# Nanobody edits against a helical Lacal_2735 family protein

The helical site on the Lacal_2735 family protein from Nonlabens poses a mixed chemical problem. Aromatic and aliphatic side chains lie among lysines, glutamates and an arginine, so a binder must cover nonpolar surface without stranding charges away from water.

Target sequence: MDSGKEIERVKKQIEIKEKHYTQLISKAFKVAPKDRKWSERLCSIAKELKNEIQQLRIKMEQYQEV

Starting nanobody sequence: QVQLVESGGGLVQAGGSLRLSCAASGYTISNLPVGWFRQAPGKEREGVAAMDYDLRFKLYADSVKGRFTISRDKGKNTVYLQMDSLKPEDTATYYCAAVRFSGSGGPHLQWGQGTQVTVSS

Predicted structure:
């Protein structure tokens, strides 16, 4: 597998997921004063997405050690 | 016991500056989203700023962009709101809020007690 192509794919995945995370957190904070339960649900979804992002960042660091 | 304590509020003239602090105890806020909200008399509480340190993003309400800066101190488990170019419209009680995850439960939104900011013209 070409490490250069895989690094670029992972970078793109991280960028997309970071944008989604930002949107989820923005929405969660907008609704927090009005609907605590909905806000907490959005934060739960965001937490799982953050874990995915962190896993992808670890994967990218492994490719860059070469 | 989880606790958020705001400080740094006060009375300031328009054009002035204040720095708010939010100190957390009972858990570490460094890995979770944290934000500042405000509530003026007779109005609903509104979001002002939010950040996630690990992912290096910050969000601001349009009314405060360019004037307010959210930041944090990793070593002190503290979040700040630097407020510059203050306007009478910024007068409100300011609250910090942080997301906390407990054991098997879902996320919990923890609020502070609030600190008063009053901007005179």
């Amino acid at each position: 597998m070409d490490s250069g192509k895989e690094i670029e794919r992972v970078k793109k995945q991280i960028e997309i997921k970071e944008k989604h995370y930002t949107q989820l957190i923005s929405k969660a904070f907008k609704v927090a004063p009005k609907d605590r339960k909905w806000s907490e649900r959005l934060c739960s979804i965001a937490k799982e997405l953050k874990n995915e992002i962190q896993q992808l960042r670890i994967k990218m660091e492994q490719y860059q050690e070469v | 016991q989880v606790q958020l304590v705001e400080s740094g509020g006060g009375l300031v003239q328009a054009g002035g500056s204040l720095r708010l602090s939010c100190a957390a105890s009972g858990y570490t806020i460094s890995n979770l989203p944290v934000g500042w909200f405000r509530q003026a008399p007779g109005k609903e509480r509104e979001g002002v700023a939010a950040m996630d340190y690990d992912l290096r993003f910050k969000l601001y309400a349009d009314s405060v962009k360019g004037r307010f800066t959210i930041s944090r101190d990793k070593g002190k488990n503290t979040v700040y709101l630097q407020m510059d170019s203050l306007k009478p419209e910024d007068t409100a009680t300011y609250y910090c809020a942080a997301v906390r995850f407990s054991g098997s439960g879902g996320p919990h939104l923890q609020w502070g007690q609030g600190t008063q900011v009053t901007v005179s013209s």

Every structure and binding outcome here comes from computation, not experiment. Each mutant is built on and compared with the template, the best design so far. Edits always refer to the binder, whose variable loops are CDR1, CDR2 and CDR3.

## Pro33Tyr and Asp52Trp

The Pro33Tyr, Asp52Trp mutant is predicted to bind less tightly than the starting template. Neither design can be placed reliably on the target, so contacts cannot explain these CDR1 and CDR2 edits.

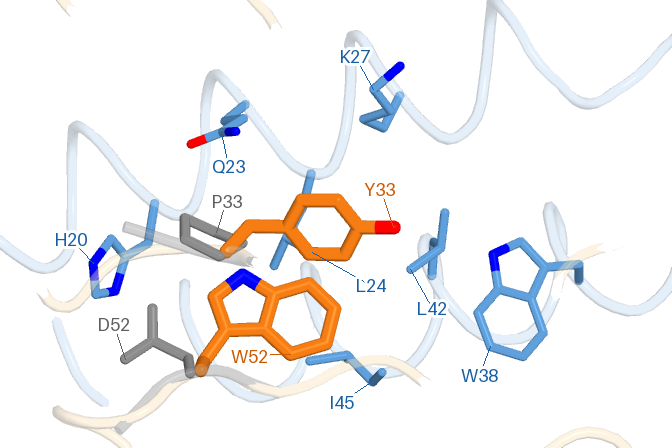
Pro33Tyr and Asp52Trp near target Leu24, Trp38 and Leu42, with the old binder overlaid on the new pose (old side chains gray, new orange, target blue). Only one of the repeated predictions is pictured each time, with dashes for its possible hydrogen bonds; the text follows the consensus of the predictions, so the two can differ.

## Arg56Trp and Val99Phe

The predicted effect of Arg56Trp with Val99Phe on binding is positive. A defined complex emerges, with Phe99 in CDR3 against target Phe29, Ser39, Glu40 and Cys43, while Trp56 in CDR2 finds no lasting partner. The larger ring at 99 plausibly anchors the loop, though neither edit is tested alone. Both enter the template.

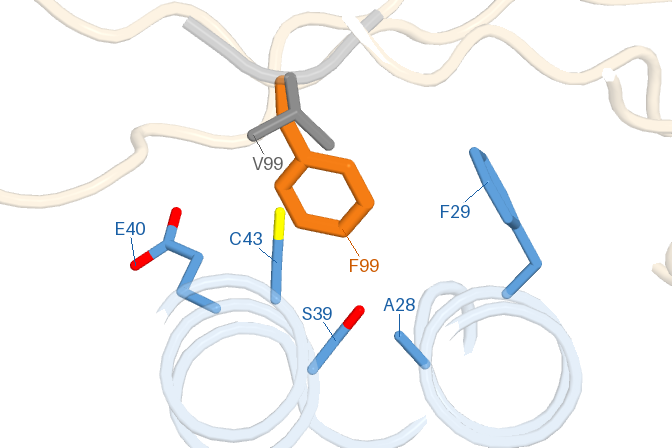
Val99Phe among target Ala28, Phe29, Ser39, Glu40 and Cys43.

## His108Glu and Leu109Asn

Compared with the template, His108Glu and Leu109Asn in CDR3 produce looser predicted binding. In the template, His108 hydrogen-bonds to target Arg36, and Leu109 lies against target Ala32, Arg36 and Glu40, its backbone bonding to Glu40. The mutant has no dependable placement; polar asparagine may be a poor substitute for leucine's hydrocarbon.

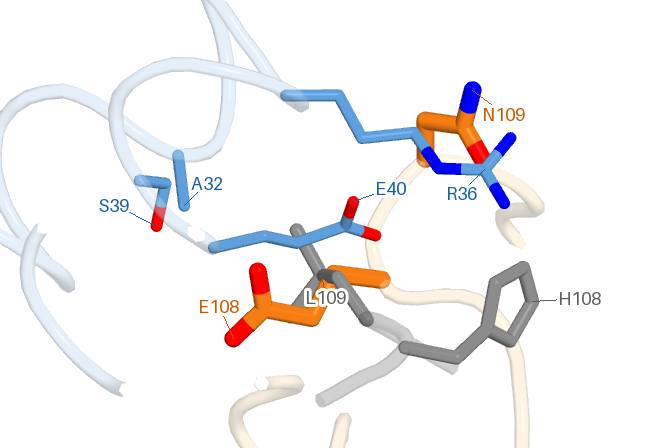
His108Glu and Leu109Asn overlaid on the earlier pose, near target Arg36 and Glu40.

## Pro107Arg and His108Tyr

The binder receives Pro107Arg and His108Tyr, and predicted binding declines. The edits replace a proline resting on target Glu40, Cys43 and Ser44 and the histidine bonded to target Arg36. Larger side chains may crowd this stretch, but the mutant's geometry is uncertain.

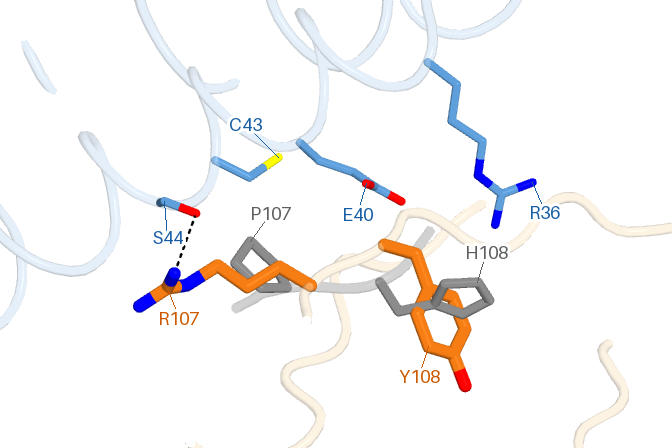
Pro107Arg and His108Tyr with target Arg36, Glu40, Cys43 and Ser44.

## Phe99Ser and Leu109Ala

The Phe99Ser, Leu109Ala mutant is modelled to bind less tightly than the template. No clear complex forms, plausibly because both edits shrink the nonpolar side chains that cover target Phe29, Ala32 and Cys43.

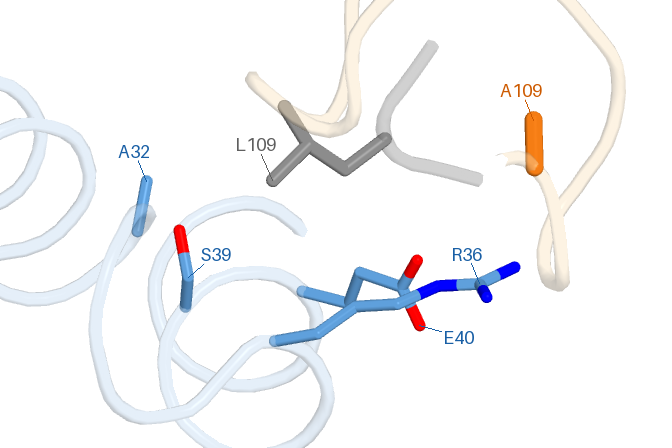
Leu109Ala overlaid on the earlier pose, near target Ala32, Arg36 and Glu40.

## Asp52Lys and Phe57Leu

The computed effect of Asp52Lys with Phe57Leu is strongly negative. In the template's CDR2, Asp52 hydrogen-bonds to target Tyr21 and forms a salt bridge with target Lys50, while Phe57 covers target Tyr21, Thr22 and Ile25. The mutant's position is unresolved, but the reversed charge would probably repel Lys50.

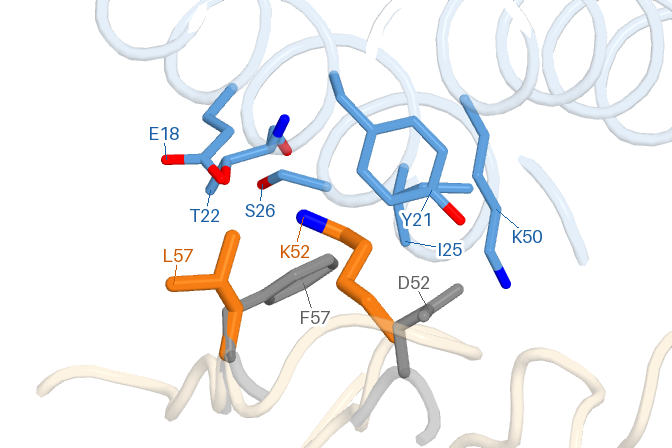
Asp52Lys and Phe57Leu overlaid on the earlier pose, near target Tyr21, Ile25 and Lys50.

## Pro33Thr and Phe99Val

Relative to the template, Pro33Thr and Phe99Val produce much looser predicted binding. Binder Pro33 sits against target Ile25 and Phe29, sharing the latter with Phe99. Disturbing both partners of that ring may explain why the mutant finds no settled orientation.

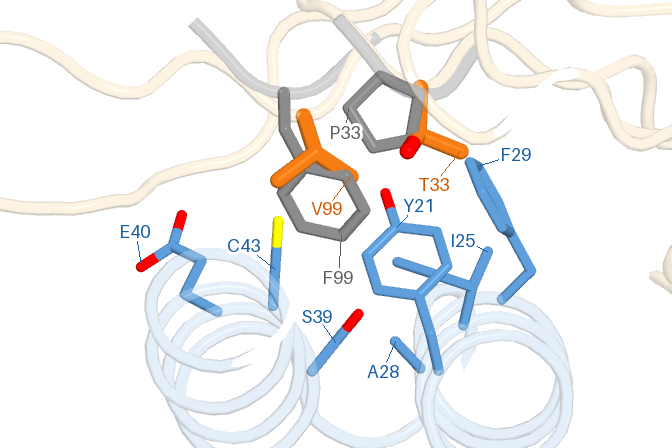
Pro33Thr and Phe99Val overlaid on the earlier pose, near target Ile25, Phe29 and Cys43.

## Asp52Trp and Leu109Ser

Asp52Trp and Leu109Ser are introduced, and expected binding declines. Tryptophan cannot supply the salt bridge to target Lys50, and serine offers target Ala32 little nonpolar surface. Either loss could matter, and there is no reliable structure to distinguish them.

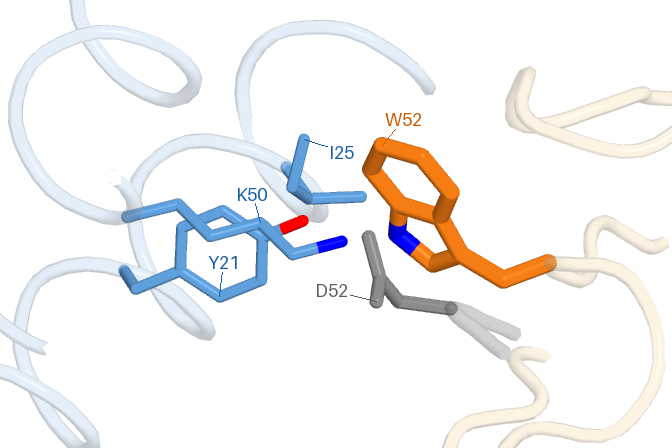
Asp52Trp with target Tyr21, Ile25 and Lys50.

## Tyr53Phe and Pro107Val

The Tyr53Phe, Pro107Val mutant is predicted to bind more tightly than the template. Position 53 in CDR2 has no persistent contact before or after, and Val107 keeps proline's contacts with target Cys43 and Ser44 but not Glu40. These contacts do not explain the gain. Both edits are carried forward.

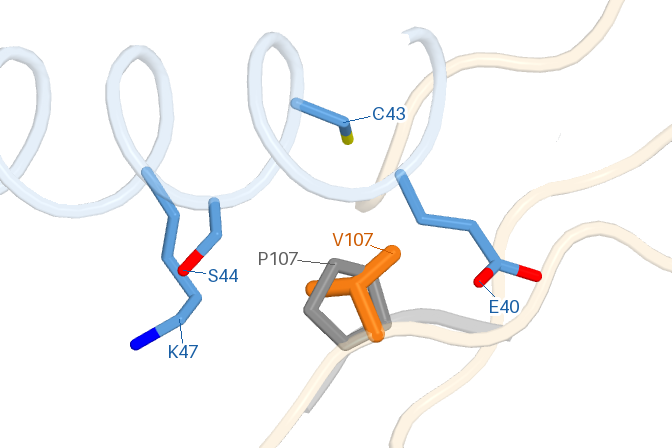
Pro107Val beside target Glu40, Cys43, Ser44 and Lys47.

## Asp54Pro and Leu109Ile

The modelled effect of Asp54Pro with Leu109Ile is negative. Asp54 in CDR2 forms a salt bridge with target Lys50, which proline only grazes. Ile109 keeps the backbone bond to target Glu40 but loses target Ala32, suggesting that side-chain branching matters here.

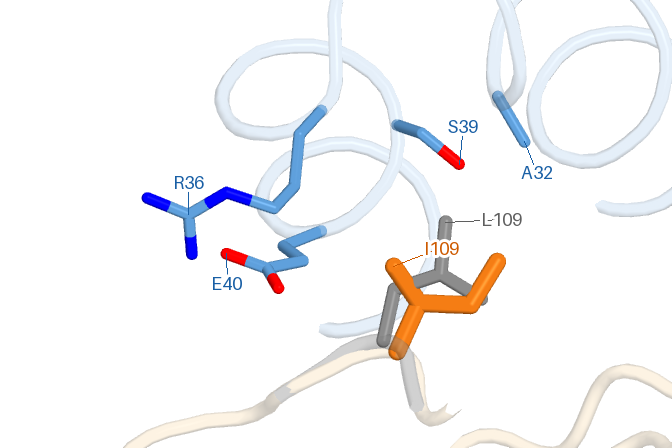
Leu109Ile beside target Ala32, Arg36 and Glu40.

## Leu55Gly and Phe57Leu

Against the template, Leu55Gly and Phe57Leu produce much tighter predicted binding. Gly55 gives up leucine's contacts with target Tyr21, Lys50 and Ile53, and Leu57 retains target Thr22 and Ile25 but releases Tyr21. Meanwhile, binder Asp52, Phe53 and Trp56 gain packing against target Ile25, Lys47 and Glu18, respectively, although binder Leu32, Pro33 and Asp54 lose some. Smaller side chains and glycine's flexibility may let CDR2 settle more favorably.

Both edits join the template. Since Phe57Leu is accommodated here, Asp52Lys is the likelier cause of their earlier joint decline.

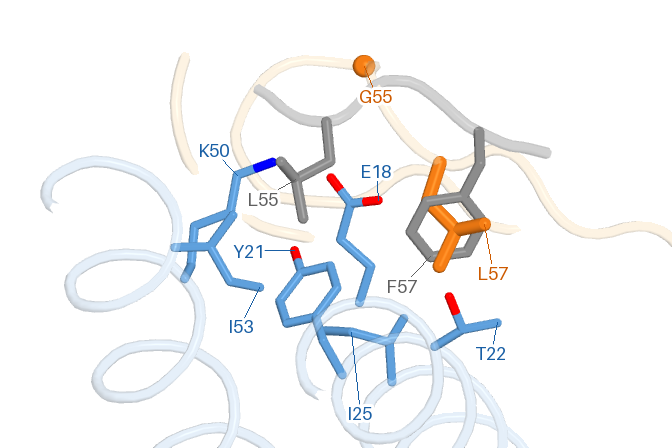
Leu55Gly and Phe57Leu near target Tyr21, Thr22, Ile25 and Lys50.

## Gly35Ser and Leu109Tyr

The binder takes Gly35Ser and Leu109Tyr, and the predicted outcome is a decline. Ser35 in CDR1 meets target Phe29 more fully than glycine does, and Tyr109 preserves leucine's contacts. However, binder framework residue Phe37 loses target Phe29 and Ala32, so the added bulk may displace existing packing.

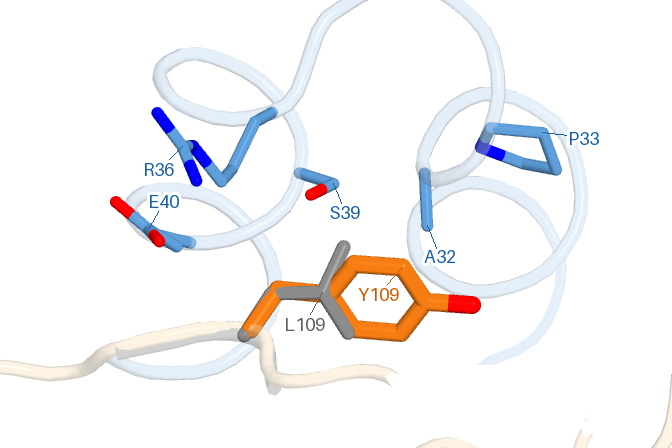
Leu109Tyr near target Ala32, Pro33, Arg36 and Glu40.

## Pro33Leu and Leu109Tyr

The Pro33Leu, Leu109Tyr mutant is computed to bind far less tightly than the template. Position 33 shifts from target Phe29 to Ile25, and Tyr109 trades the backbone bond to target Glu40 for a hydrogen bond to Ser39. Binder Trp56 gains contacts while Asp52 and Phe53 lose packing, suggesting a disturbance that spreads into CDR2.

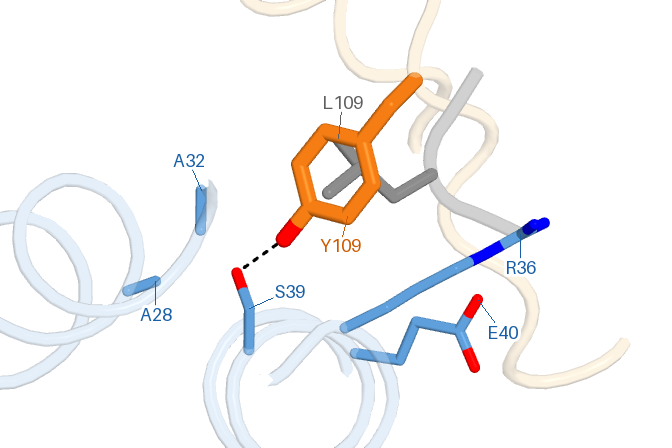
Leu109Tyr near target Ala32, Arg36, Ser39 and Glu40.

## Phe101Trp and Gly105Gln

The predicted effect of Phe101Trp with Gly105Gln in CDR3 is negative. Phe101 spans target Cys43 and Lys47, whereas tryptophan, perhaps too large to sit the same way, keeps only Lys47. Gln105 loses glycine's marginal contact with target Ser44, and new packing by binder Leu32 and Pro33 evidently does not compensate.

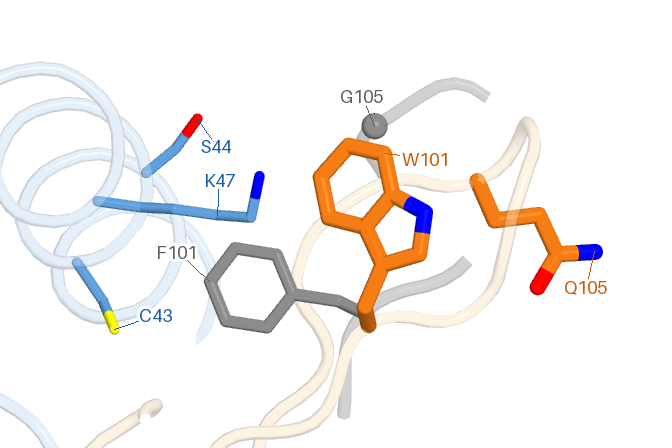
Phe101Trp and Gly105Gln near target Cys43, Ser44 and Lys47.

## Trp56Ser and Phe99Val

Compared with the template, Trp56Ser and Phe99Val give looser modelled binding. Trp56 by now lies against target Glu18 and Tyr21, whereas serine merely brushes target Lys50. Val99 keeps only target Cys43 from phenylalanine's broad footprint. Lost aromatic coverage is the likely cost.

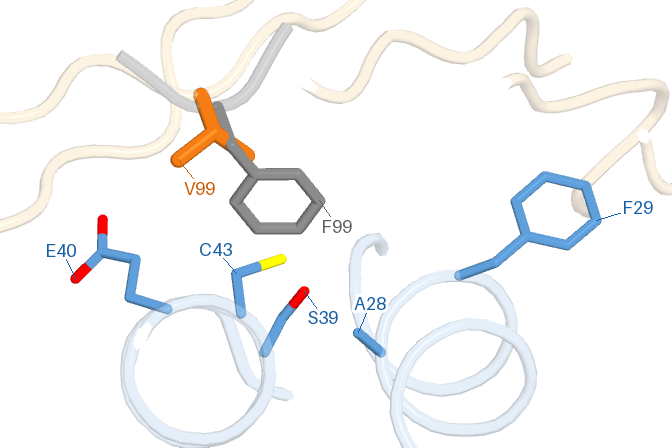
Phe99Val among target Ala28, Phe29, Glu40 and Cys43.

## Phe99Arg and Leu109Trp

Phe99Arg and Leu109Trp are introduced, and predicted binding declines steeply. Arg99 forms a salt bridge with target Glu40 and a hydrogen bond to Ser44 but leaves Ala28 and Phe29. Trp109 reaches target Phe29 and Cys43, while binder Phe101 loses target Cys43 and Lys47. The new polar bonds apparently cannot repay the rearranged packing.

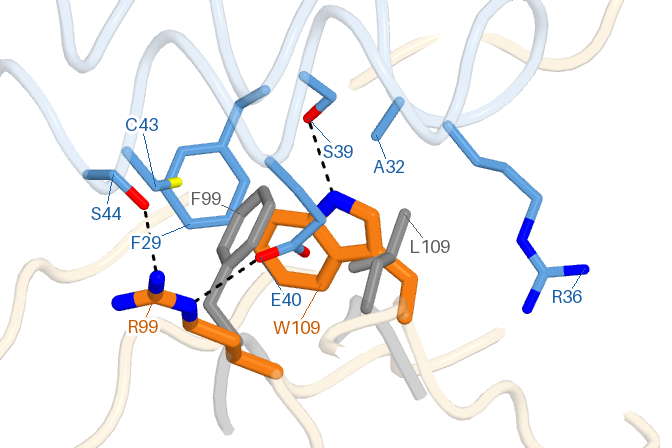
Phe99Arg and Leu109Trp near target Phe29, Glu40, Cys43 and Ser44.

## Pro33Arg and Val34Ile

The Pro33Arg, Val34Ile mutant is expected to bind far less tightly than the template. Arg33 abandons target Phe29 to hydrogen-bond with Tyr21, and Ile34 loses valine's faint contact with Phe29. Binder Asp52 and Phe53 also lose packing, possibly because the long arginine intrudes on CDR2.

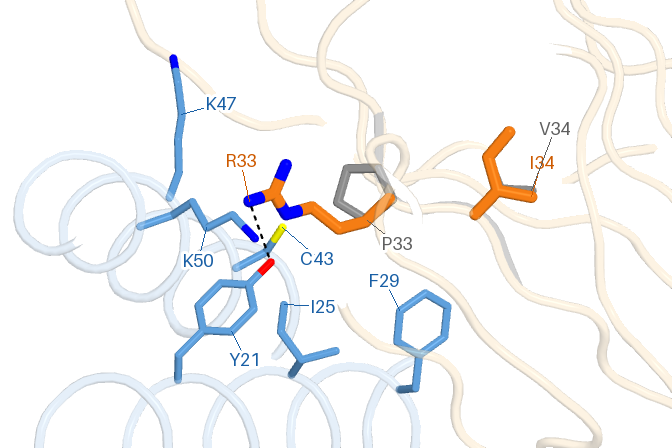
Pro33Arg and Val34Ile near target Tyr21, Ile25 and Phe29.

## Phe53Asp and Val107Gly

The computed effect of Phe53Asp with Val107Gly is negative. Asp53 gains a salt bridge to target Lys50 but surrenders the ring's contacts with target Tyr21 and Lys47. Gly107 scarcely reaches target Glu40 and Ser44, where the template's valine now rests. The lost packing seems to outweigh the added charge pair.

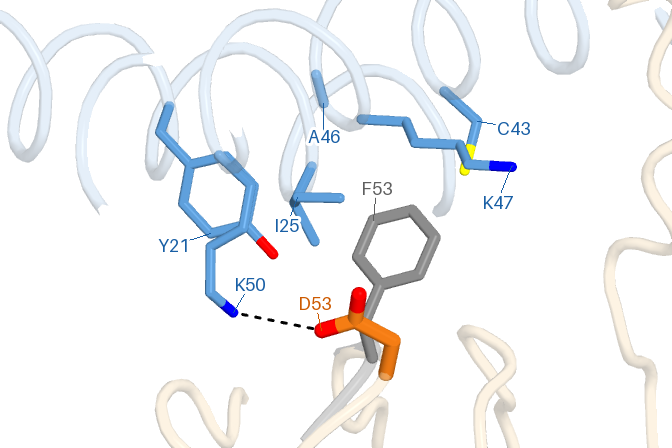
Phe53Asp near target Tyr21, Lys47 and Lys50.

## Phe53Asp and Leu109His

Relative to the template, Phe53Asp and Leu109His produce much looser predicted binding. Asp53 pairs with target Lys47 and Lys50, but His109 loses target Ala32 and binder Pro33 loses target Phe29. Again, salt bridges appear to be a poor exchange for nonpolar contact.

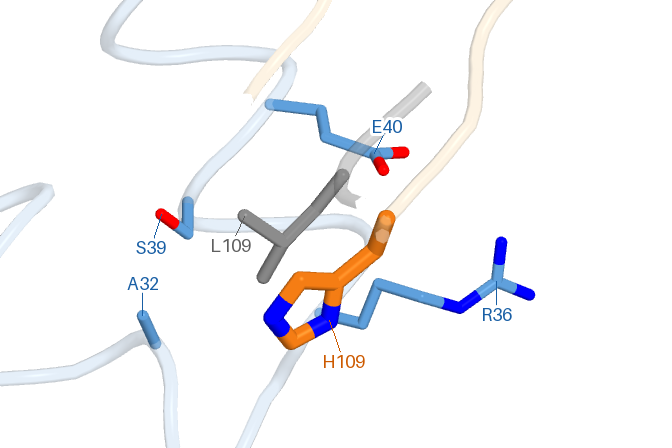
Leu109His beside target Ala32, Arg36 and Glu40.

## The final design

The best design combines Tyr53Phe, Leu55Gly, Arg56Trp, Phe57Leu, Val99Phe and Pro107Val. It has a confidently modelled interface and is predicted to bind far more tightly than the starting nanobody.

Final sequence: QVQLVESGGGLVQAGGSLRLSCAASGYTISNLPVGWFRQAPGKEREGVAAMDFDGWLKLYADSVKGRFTISRDKGKNTVYLQMDSLKPEDTATYYCAAFRFSGSGGVHLQWGQGTQVTVSS

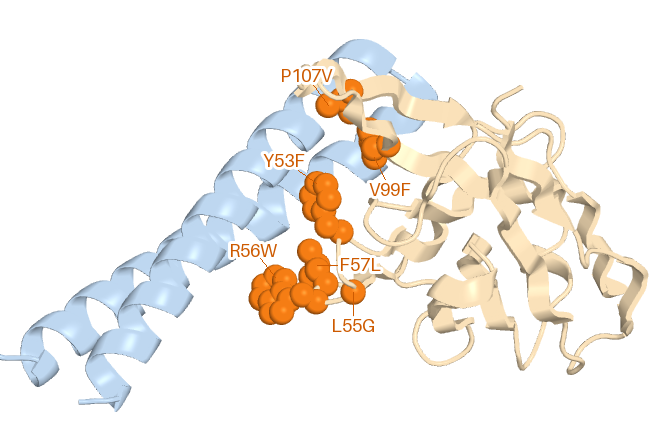
The final complex, with the target pale blue, the binder pale orange and side chains that differ from the start as orange spheres.

## What this target wants

The predictions favor a closely fitted nonpolar core over target Phe29, Ala32 and Cys43. The binder supplies it with proline at 33, phenylalanines at 99 and 101, and leucine at 109, whose backbone also bonds to target Glu40. Binder Val107 and framework Phe37 and Trp111 extend the coverage.

Around target Tyr21 and Ile25, the predictions favor a CDR2 with aromatics at 53 and 56, glycine at 55, and leucines at 57 and 59. Acidic binder residues complement this packing: Asp52 and Asp54 pair with target Lys50, and framework Glu44 with target Lys34.

Because the edits come in pairs, individual preferences remain inferences. The predictions nevertheless disfavor removing the acids at 52 and 54, replacing Pro33 or Leu109, shrinking Phe99, enlarging Phe101, and trading a well-seated aromatic ring for a new salt bridge.